Design review: a minibinder against acyl carrier protein

The target is acyl carrier protein, a small protein that carries growing acyl chains during fatty acid synthesis.

Target sequence: MPLPQEGATRAAGNAPQARRPRHHHSPRFAFSGEFPIASRPNRSSRHDKDNSLSSTFDRVADIIAETSEIDRAEITPESHTIDDLGIDSLDFLDIVFAIDKEFGIKIPLEKWTQAVNDGEAPTEEYFVLKNLCAKIDELRAAKAG

Starting binder, 75 residues: PPPPPKKKKKKKARRKRLAELVPELRAQLFMIMVIYAYRKAKKKGIAIDKEELLEAARIDHPEYYPQFEALLAAQ

A model of the two together, with the target as the first chain:
């Protein structure tokens, strides 16, 4: 017997909204399309595009596809985990714990959920994959130091 | 024949364990996802019965219901 009450997917499946908050950080002026915490910008001059992709997004997308039964091809940096991928609360927990393990970090999910519930941050900051990956990169840089 | 779907069996067990080990975090994520969905439907003019959402929260997350009620009321 499936127990669909976990994660309440029936309440999370909604039509997407196109409205997004205005970005405070200016896009593209920082050279590396990501947050430039590391001293090395993203250098693409010797493009070795292989399946060993070390990009945070590709690793996160693989985790999501594996844990949530989502076709890897449907997962893009612009994907909204709720609107576009239909990920429920338990699946999101599962994904976060898998990310912690994959990258050797500790996502402060309690602080993130508090920030959203307190109105300090929009949901898109944590639930759109490119933004999530930027947060992961910040955490990775802090651990590497 | 192909092996049984071991990934689905492992996922079900893991979800059950997570639901029991981190009930506050699960409830906080549930609240975020439901409120987000409610806001989106409201902006599209789709009628949403708040009382159905409150009842689901009372059943699934009774220990966190007052927080959910306050958050939904602010919407």
């Amino acid at each position: 017997m499936p127990l669909p009450q976990e994660g309440a997917t029936r309440a999370a499946g909604n039509a997407p909204q196109a409205r997004r908050p205005r970005h405070h950080h200016s896009p593209r002026f920082a050279f590396s399309g990501e947050f430039p915490i590391a001293s090395r910008p993203n250098r693409s001059s010797r493009h070795d595009k292989d399946n060993s992709l070390s990009s945070t997004f590709d690793r996160v997308a693989d985790i999501i596809a594996e844990t949530s039964e989502i076709d890897r091809a449907e997962i893009t940096p612009e994907s909204h985990t709720i609107d576009d991928l239909g990920i429920d609360s338990l699946d999101f927990l599962d994904i976060v714990f898998a990310i912690d393990k994959e990258f050797g970090i500790k996502i402060p999910l309690e602080k993130w959920t508090q920030a959203v519930n307190d109105g300090e941050a929009p949901t898109e900051e944590y639930f759109v994959l490119k933004n999530l990956c930027a947060k992961i990169d910040e955490l990775r840089a802090a651990k590497a130091g | 024949p192909p092996p049984p779907p071991k990934k689905k069996k492992k996922k079900k067990a893991r979800r059950k364990r997570l639901a029991e080990l981190v009930p506050e975090l699960r409830a906080q994520l549930f609240m975020i996802m439901v409120i987000y969905a409610y806001r989106k439907a409201k902006k599209k003019g789709i009628a949403i019965d708040k009382e159905e959402l409150l009842e689901a929260a009372r059943i699934d997350h009774p220990e966190y219901y007052p927080q959910f009620e306050a958050l939904l009321a602010a919407q």

The site is mostly helical, with acidic target residues such as Asp83, Asp88, Asp91 and Asp94 beside a nonpolar surface that includes Leu90, Phe92, Leu93 and Phe97. The binder meets it mainly through its first two helices. All structures and outcomes here come from computation, and none is confirmed by experiment. Each variant is built on and compared with the template, the best design so far.

Variant 1. K8L+R26K+K40I changes binder Lys8, which grazes target Glu69; Arg26, which pairs with target Glu6 and rests on Leu90; and Lys40, which forms a salt bridge with target Asp83. Predicted binding falls sharply. The model cannot place this binder reliably, so its contacts are unknown. Isoleucine cannot pair with Asp83, a plausible cost, though any of the three mutations could be responsible.

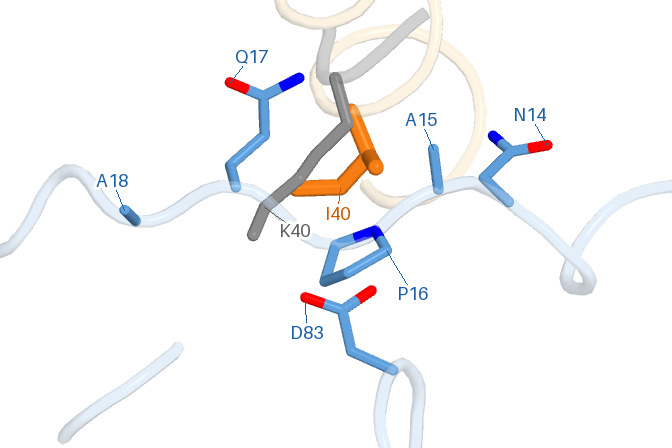
K40I with the variant overlaid on the template's pose, near target Asn14 to Ala18 and Asp83; in all close-ups the old side chain is gray, the new one orange and the target blue. These views use one predicted model apiece and draw its polar contacts as dashes; some don't hold up in repeat predictions, and the text doesn't count them.

Variant 2. R14E+K43A reverses the charge of binder Arg14, the salt-bridge partner of target Asp94, and trims Lys43, which has no stable contact. Predicted binding afterward is about the same, and the template stays. Neither new residue holds a contact. The binder shifts, losing salt bridges to target Glu66 and Asp88, while its Arg15 reaches target Asp94 and its Leu29 reaches target Leu109. This rearrangement may compensate for the losses.

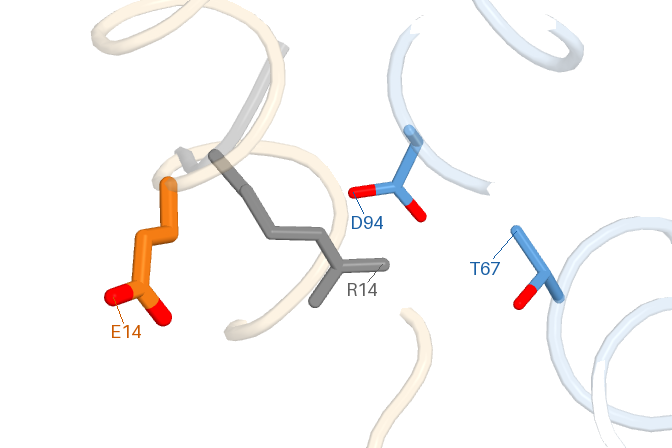
R14E with target Thr67 and Asp94.

Variant 3. L18A+F30I replaces binder Leu18, which lies against target Leu93, Asp94 and Phe97, and Phe30, which only brushes target Ser89. According to the model, the pair likely diminishes binding greatly. No dependable pose emerges. Alanine is probably too short to cover the nonpolar patch, although F30I may also contribute.

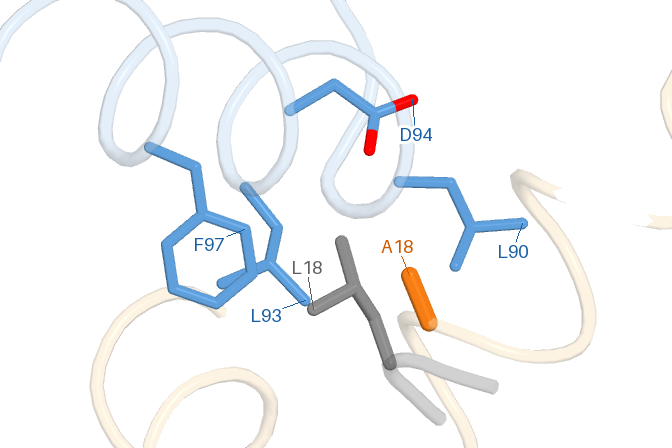
L18A with target Leu90, Leu93, Asp94 and Phe97.

Variant 4. L25F+I32W enlarges two residues of binder helix 2: Leu25, against target Leu93, Leu109 and Glu110, and Ile32, against target Thr113, Val116, Asn117 and Phe127. In the computational screen, this is predicted to weaken binding severely. The binder's placement is again uncertain. One or both aromatic rings may be too bulky for the space between helix and target.

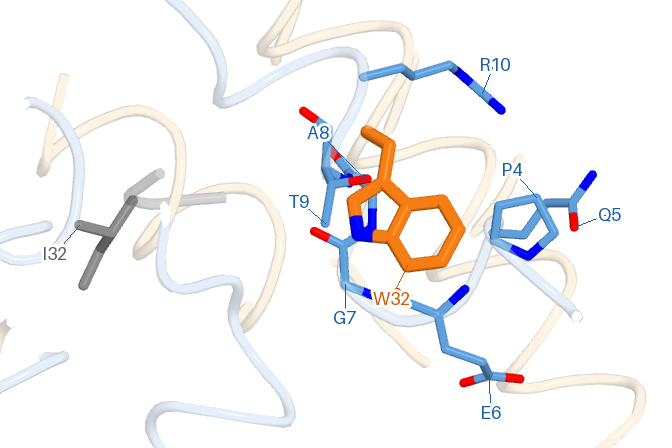
I32W with the variant overlaid on the template's pose, near target Pro4 to Arg10.

Variant 5. K11R+R26V alters binder Lys11, which pairs with target Asp91 and hydrogen-bonds to the Thr67 backbone, and Arg26, which contacts target Glu6 and Leu90. Predicted binding goes up, and this becomes the template. Binder Arg11 bridges target Glu69 and Asp91, while Arg14 takes over the bond to target Thr67. Binder Val26 keeps the contact with target Leu90 but gives up Glu6. Arginine's broad charged tip probably suits two neighboring acids, and valine suits a leucine, but their contributions cannot be separated.

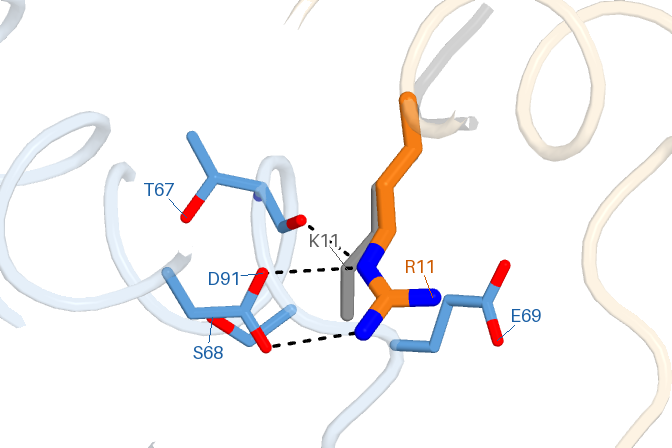
K11R with target Thr67, Ser68, Glu69 and Asp91, the old binder overlaid on the new pose.

Variant 6. R14V+E20T replaces binder Arg14, now bonded to target Thr67 and Asp94, and Glu20, which has no lasting contact. Binding is predicted to be much weaker, and the model settles on no trustworthy pose. Since the glutamate in variant 2 is tolerated, lost charge alone is an incomplete explanation. Valine and threonine both branch close to the backbone and may destabilize helix 1.

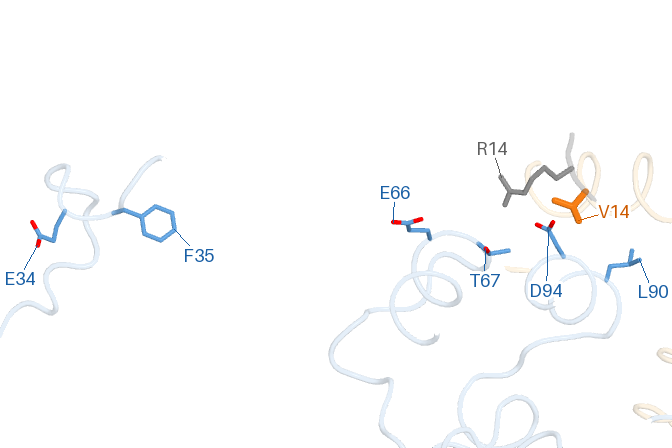
R14V with target Glu34, Phe35, Glu66, Thr67, Leu90 and Asp94.

Variant 7. Y36H+D60E changes binder Tyr36, which sits among target His80, Ile82, Asp83 and Thr123 and hydrogen-bonds to His80 and Asp83, along with Asp60, which makes no steady contact. The model suggests that binding likely improves, and both mutations enter the template. Binder His36 keeps the same four neighbors but bonds to target Asp83 and Thr123, and binder Ile35 gains target Asn117. The smaller polar ring may fit this pocket better, though an indirect effect of Glu60, still off the interface, is possible.

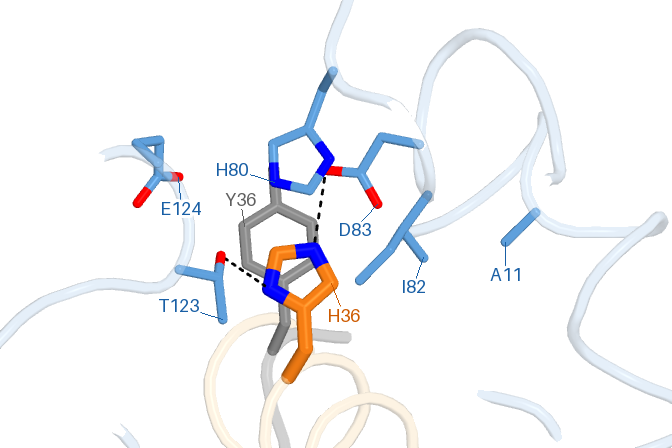
Y36H with target Ala11, His80, Ile82, Asp83, Thr123 and Glu124.

Variant 8. R11M+D49E exchanges binder Arg11, the bridge between target Glu69 and Asp91, and Asp49, a loop residue without stable contacts. The screen predicts weaker binding. Binder Met11 barely reaches target Asp91, Glu49 stays clear, and hydrogen bonds to the backbone of target Thr67 and Val116 disappear. Methionine offers length without charge, so these acids probably need a positive partner.

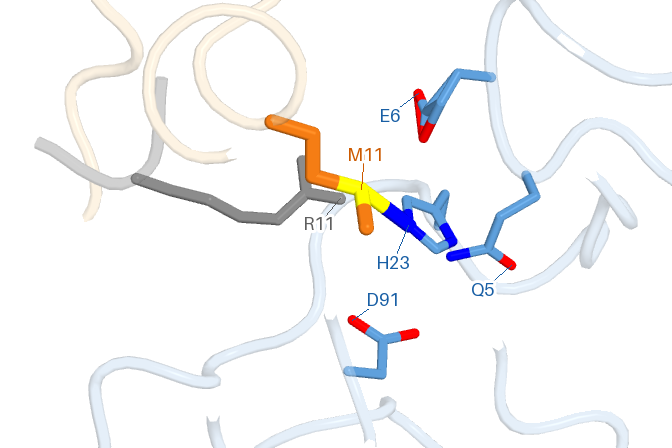
R11M with target Gln5, Glu6, His23 and Asp91, the old binder overlaid on the new pose.

Variant 9. K7R+E20D+F30V alters three peripheral binder residues: Lys7 rests on target Glu66, while Glu20 and Phe30 skim target Phe29 and Ser89, respectively. Computed binding drops steeply. Binder Arg7 and Asp20 hold no contacts, and Val30 still skims target Ser89. The shifted binder also loses the pairings of its Arg14, Leu18 and Ile35 with target Thr67, Leu93 and Asn117, respectively. Aspartate and valine favor helices less than the residues they replace, which may explain these wider losses.

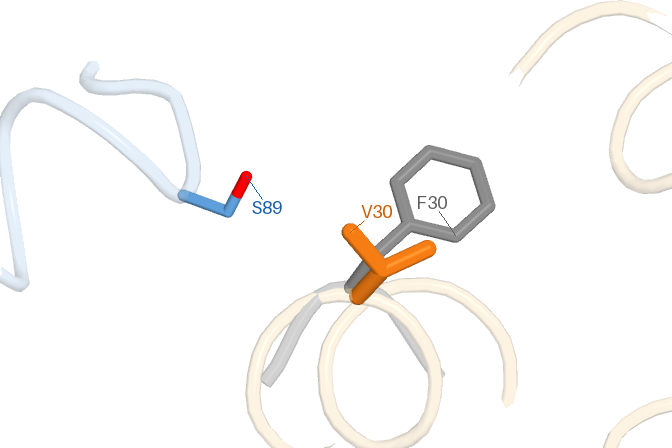
F30V with target Ser89, the old binder overlaid on the new pose.

Variant 10. K9P+Q67E changes binder Lys9, in the loop before helix 1, and Gln67, in helix 4, neither in steady contact with the target. Modelled binding is stronger, making this the template. The new residues also stay off the interface, but binder Lys8 gains a salt bridge to target Glu66, and binder Arg14 loses its packing on target Asp94 while keeping the salt bridge. Proline may stiffen the loop usefully, but the contacts do not establish the cause.

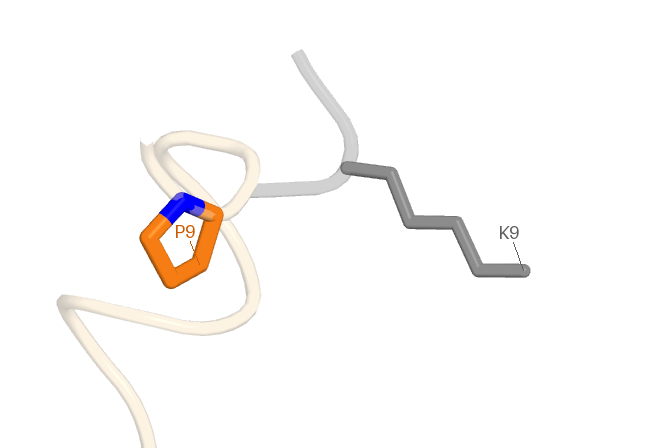
K9P, with no target residue close enough to draw and the old binder overlaid on the new pose.

Variant 11. K8H+M33W replaces binder Lys8, paired with target Glu66, and Met33, which lies on target Ile82, Asp88 and Ser89. By the model's account, this likely reduces binding. Binder Trp33 adds target Ile87, Phe92 and Phe127, including a hydrogen bond to the Ile87 backbone. Binder His8, however, trades the salt bridge for packing on target Glu69, which binder Arg11 stops packing against. The lost charge pair or the shift in pose may outweigh tryptophan's wider reach.

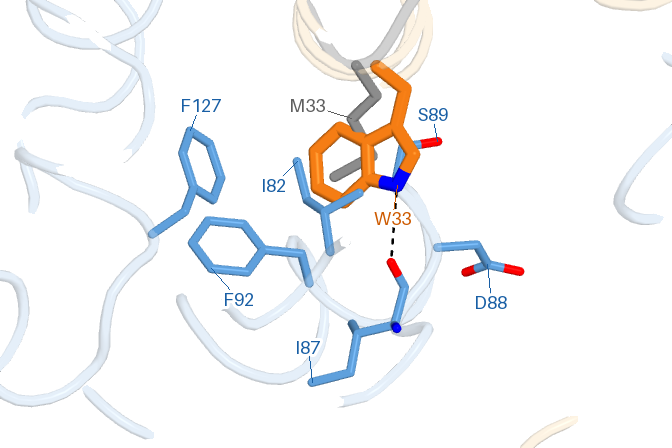
M33W with target Ile82, Ile87, Asp88, Ser89, Phe92 and Phe127, the old binder overlaid on the new pose.

Variant 12. Q28N+L29Y changes binder Gln28, lightly touching target Glu110 and Thr113, and Leu29, seated on target Ser89, Phe92, Leu93 and Leu109. It is predicted to weaken binding greatly. Binder Asn28 only grazes target Thr113. Binder Tyr29 hydrogen-bonds to target Thr81 and reaches Ile82, Asp88 and Phe127, but leaves Leu93 and Leu109. The larger ring seems to displace the helix from leucine's nonpolar seat, though Q28N is not tested alone.

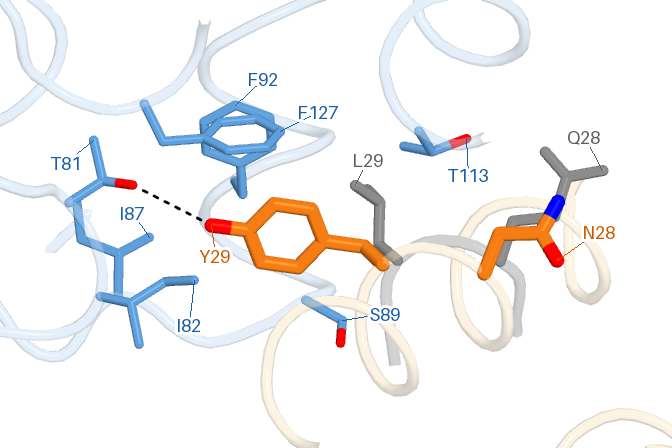
L29Y and Q28N with target Thr81, Ile82, Ile87, Ser89, Phe92, Thr113 and Phe127.

Variant 13. R14H+R39S removes binder Arg14, bonded to target Thr67 and Asp94, and Arg39, hydrogen-bonded to the backbone of target Val116. Predicted binding goes down. Binder His14 keeps only a hydrogen bond to target Asp94, Ser39 has no steady partner, and binder Lys8 parts from target Glu66. The shorter side chains probably cannot reach the target backbone, although variant 2 suggests that a shifted pose can sometimes absorb the loss of Arg14.

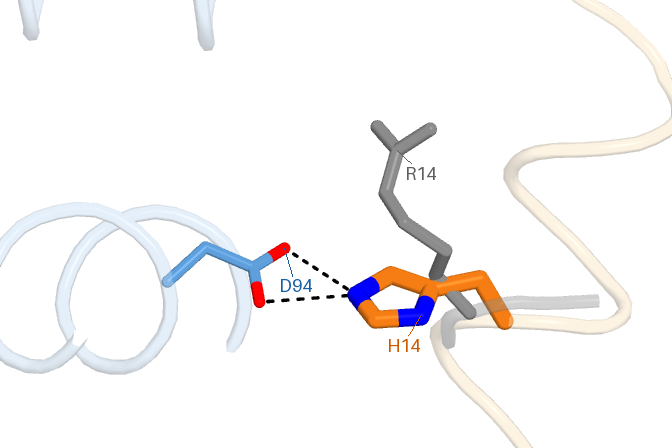
R14H with target Asp94, the old binder overlaid on the new pose.

Variant 14. R14H+L29F again replaces binder Arg14, partner of target Thr67 and Asp94, now with Leu29 from its seat on target Ser89, Phe92, Leu93 and Leu109. Binding is expected to be far weaker. Binder His14 bonds to target Asp94, and binder Phe29 keeps leucine's neighbors while adding target Thr113 and Phe127. The binder shifts, and its Lys8 salt bridge is lost again. Read with variants 12 and 13, this suggests that an aromatic ring at position 29 fits poorly even when it touches more of the target.

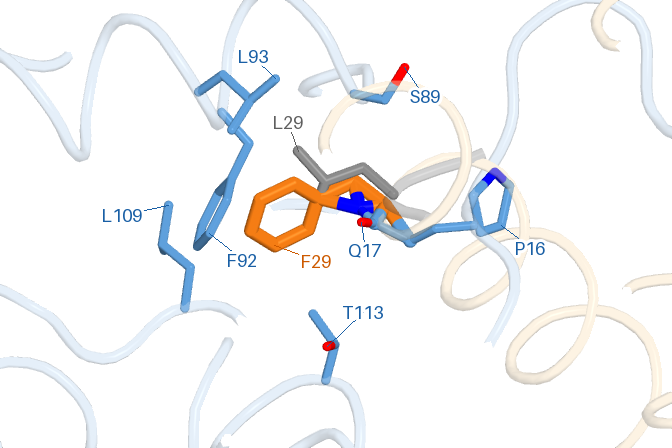
L29F with target Pro16, Gln17, Ser89, Phe92, Leu93, Leu109 and Thr113, the old binder overlaid on the new pose.

Variant 15. E20R+V22H+I32A changes binder Glu20, without steady contacts; Val22, on target Phe97; and Ile32, on target Thr113, Val116 and Phe127. The model indicates that binding is likely enhanced, and all three carry into the template. Binder His22 covers both target Leu93 and Phe97. Binder Ala32 only brushes target Val116 and Asn117, while binder Leu29 gains target Thr113. A small residue at 32 may ease crowding, consistent with variant 4, and binder Arg20, though unpaired, may complement the acidic site. No mutation can be credited alone.

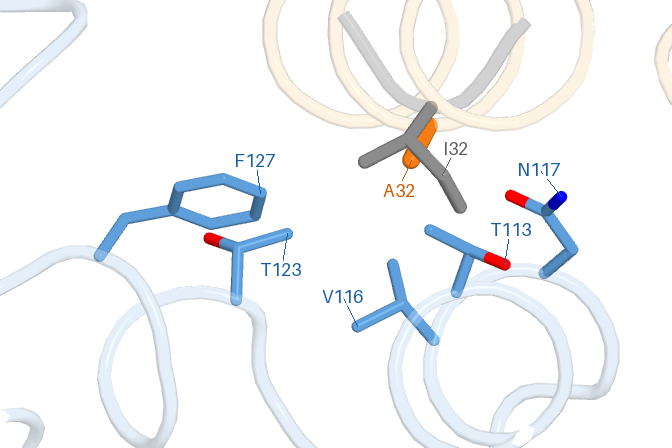
I32A with target Thr113, Val116, Asn117, Thr123 and Phe127.

Variant 16. F30N+Q75N alters binder Phe30 and the terminal Gln75, which barely meet target Ser89 and Asn117, respectively. The screen predicts a loss of binding strength. Binder Asn30 remains at the edge of target Ser89, Asn75 has no steady contact, and binder Ile35 slips off target Asn117. These small changes explain little. Every variant that replaces Phe30 fares worse, so it may support the binder's fold, but it is never mutated alone.

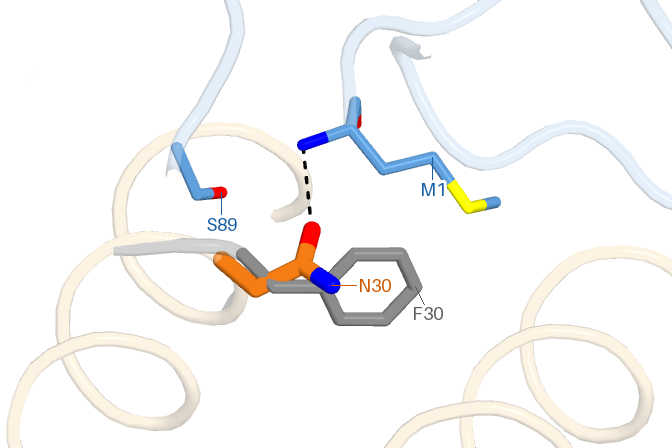
F30N with target Met1 and Ser89, the old binder overlaid on the new pose.

Variant 17. R15W+A19I replaces binder Arg15, which bridges target Asp88 and Asp91 while lying on Leu90, and Ala19, which grazes that leucine. Predicted binding falls heavily. Binder Trp15 keeps only target Leu90, Ile19 holds no contact, and neighboring binder residues lose contacts with target Thr67, Glu69 and Leu93. The likeliest cause is that tryptophan cannot replace the charge facing the two aspartates.

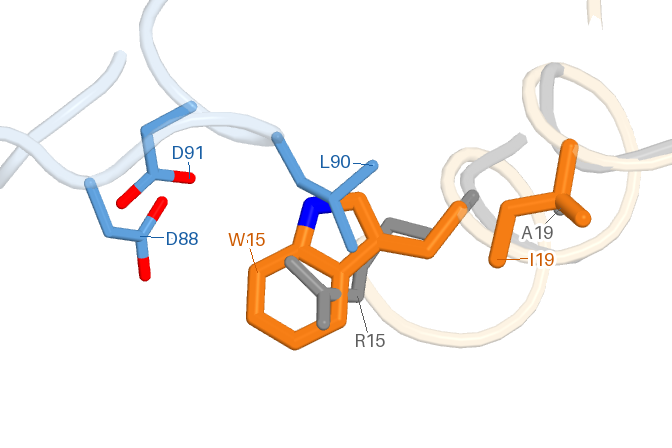
R15W and A19I with target Asp88, Leu90 and Asp91, the old binder overlaid on the new pose.

The best design overall is variant 15, which carries K9P+K11R+E20R+V22H+R26V+I32A+Y36H+D60E+Q67E. Its interface is modelled with confidence, and its predicted binding is far stronger than that of the starting binder.

Final sequence: PPPPPKKKPKRKARRKRLARLHPELVAQLFMAMVIHAYRKAKKKGIAIDKEELLEAARIEHPEYYPEFEALLAAQ

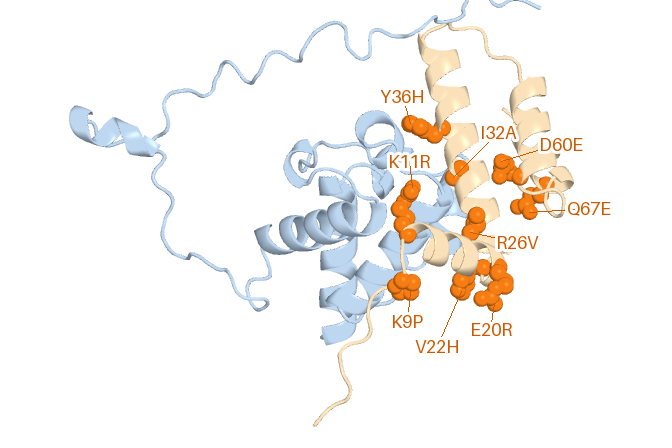
The final complex, with the target pale blue, the binder pale orange and side chains that differ from the start shown as orange spheres.

The predictions favor positive charge along binder helix 1, with Arg11 by target Glu69 and Asp91 and Arg15 between target Asp88 and Asp91. Binder Arg14 links target Thr67 and Asp94, though the evidence that it is required is mixed. At the center they favor medium-sized nonpolar side chains: binder Leu18, Leu25, Val26, Leu29 and Met33 over target Ile82, Leu90, Phe92, Leu93, Phe97 and Leu109, joined by binder His22 and with a small residue at 32. Farther along helix 2, they favor polar partners, with binder His36 bonded to target Asp83 and Thr123, Arg39 reaching the target's Val116 backbone, and Lys40 paired with target Asp83.

Because mutations always come in groups, the cautions are provisional. The predictions argue against removing the charge at binder position 11, 15 or 40, shrinking Leu18, replacing Phe30, or putting large aromatic rings at 25, 29, 32 or 33, even where such a ring adds contacts.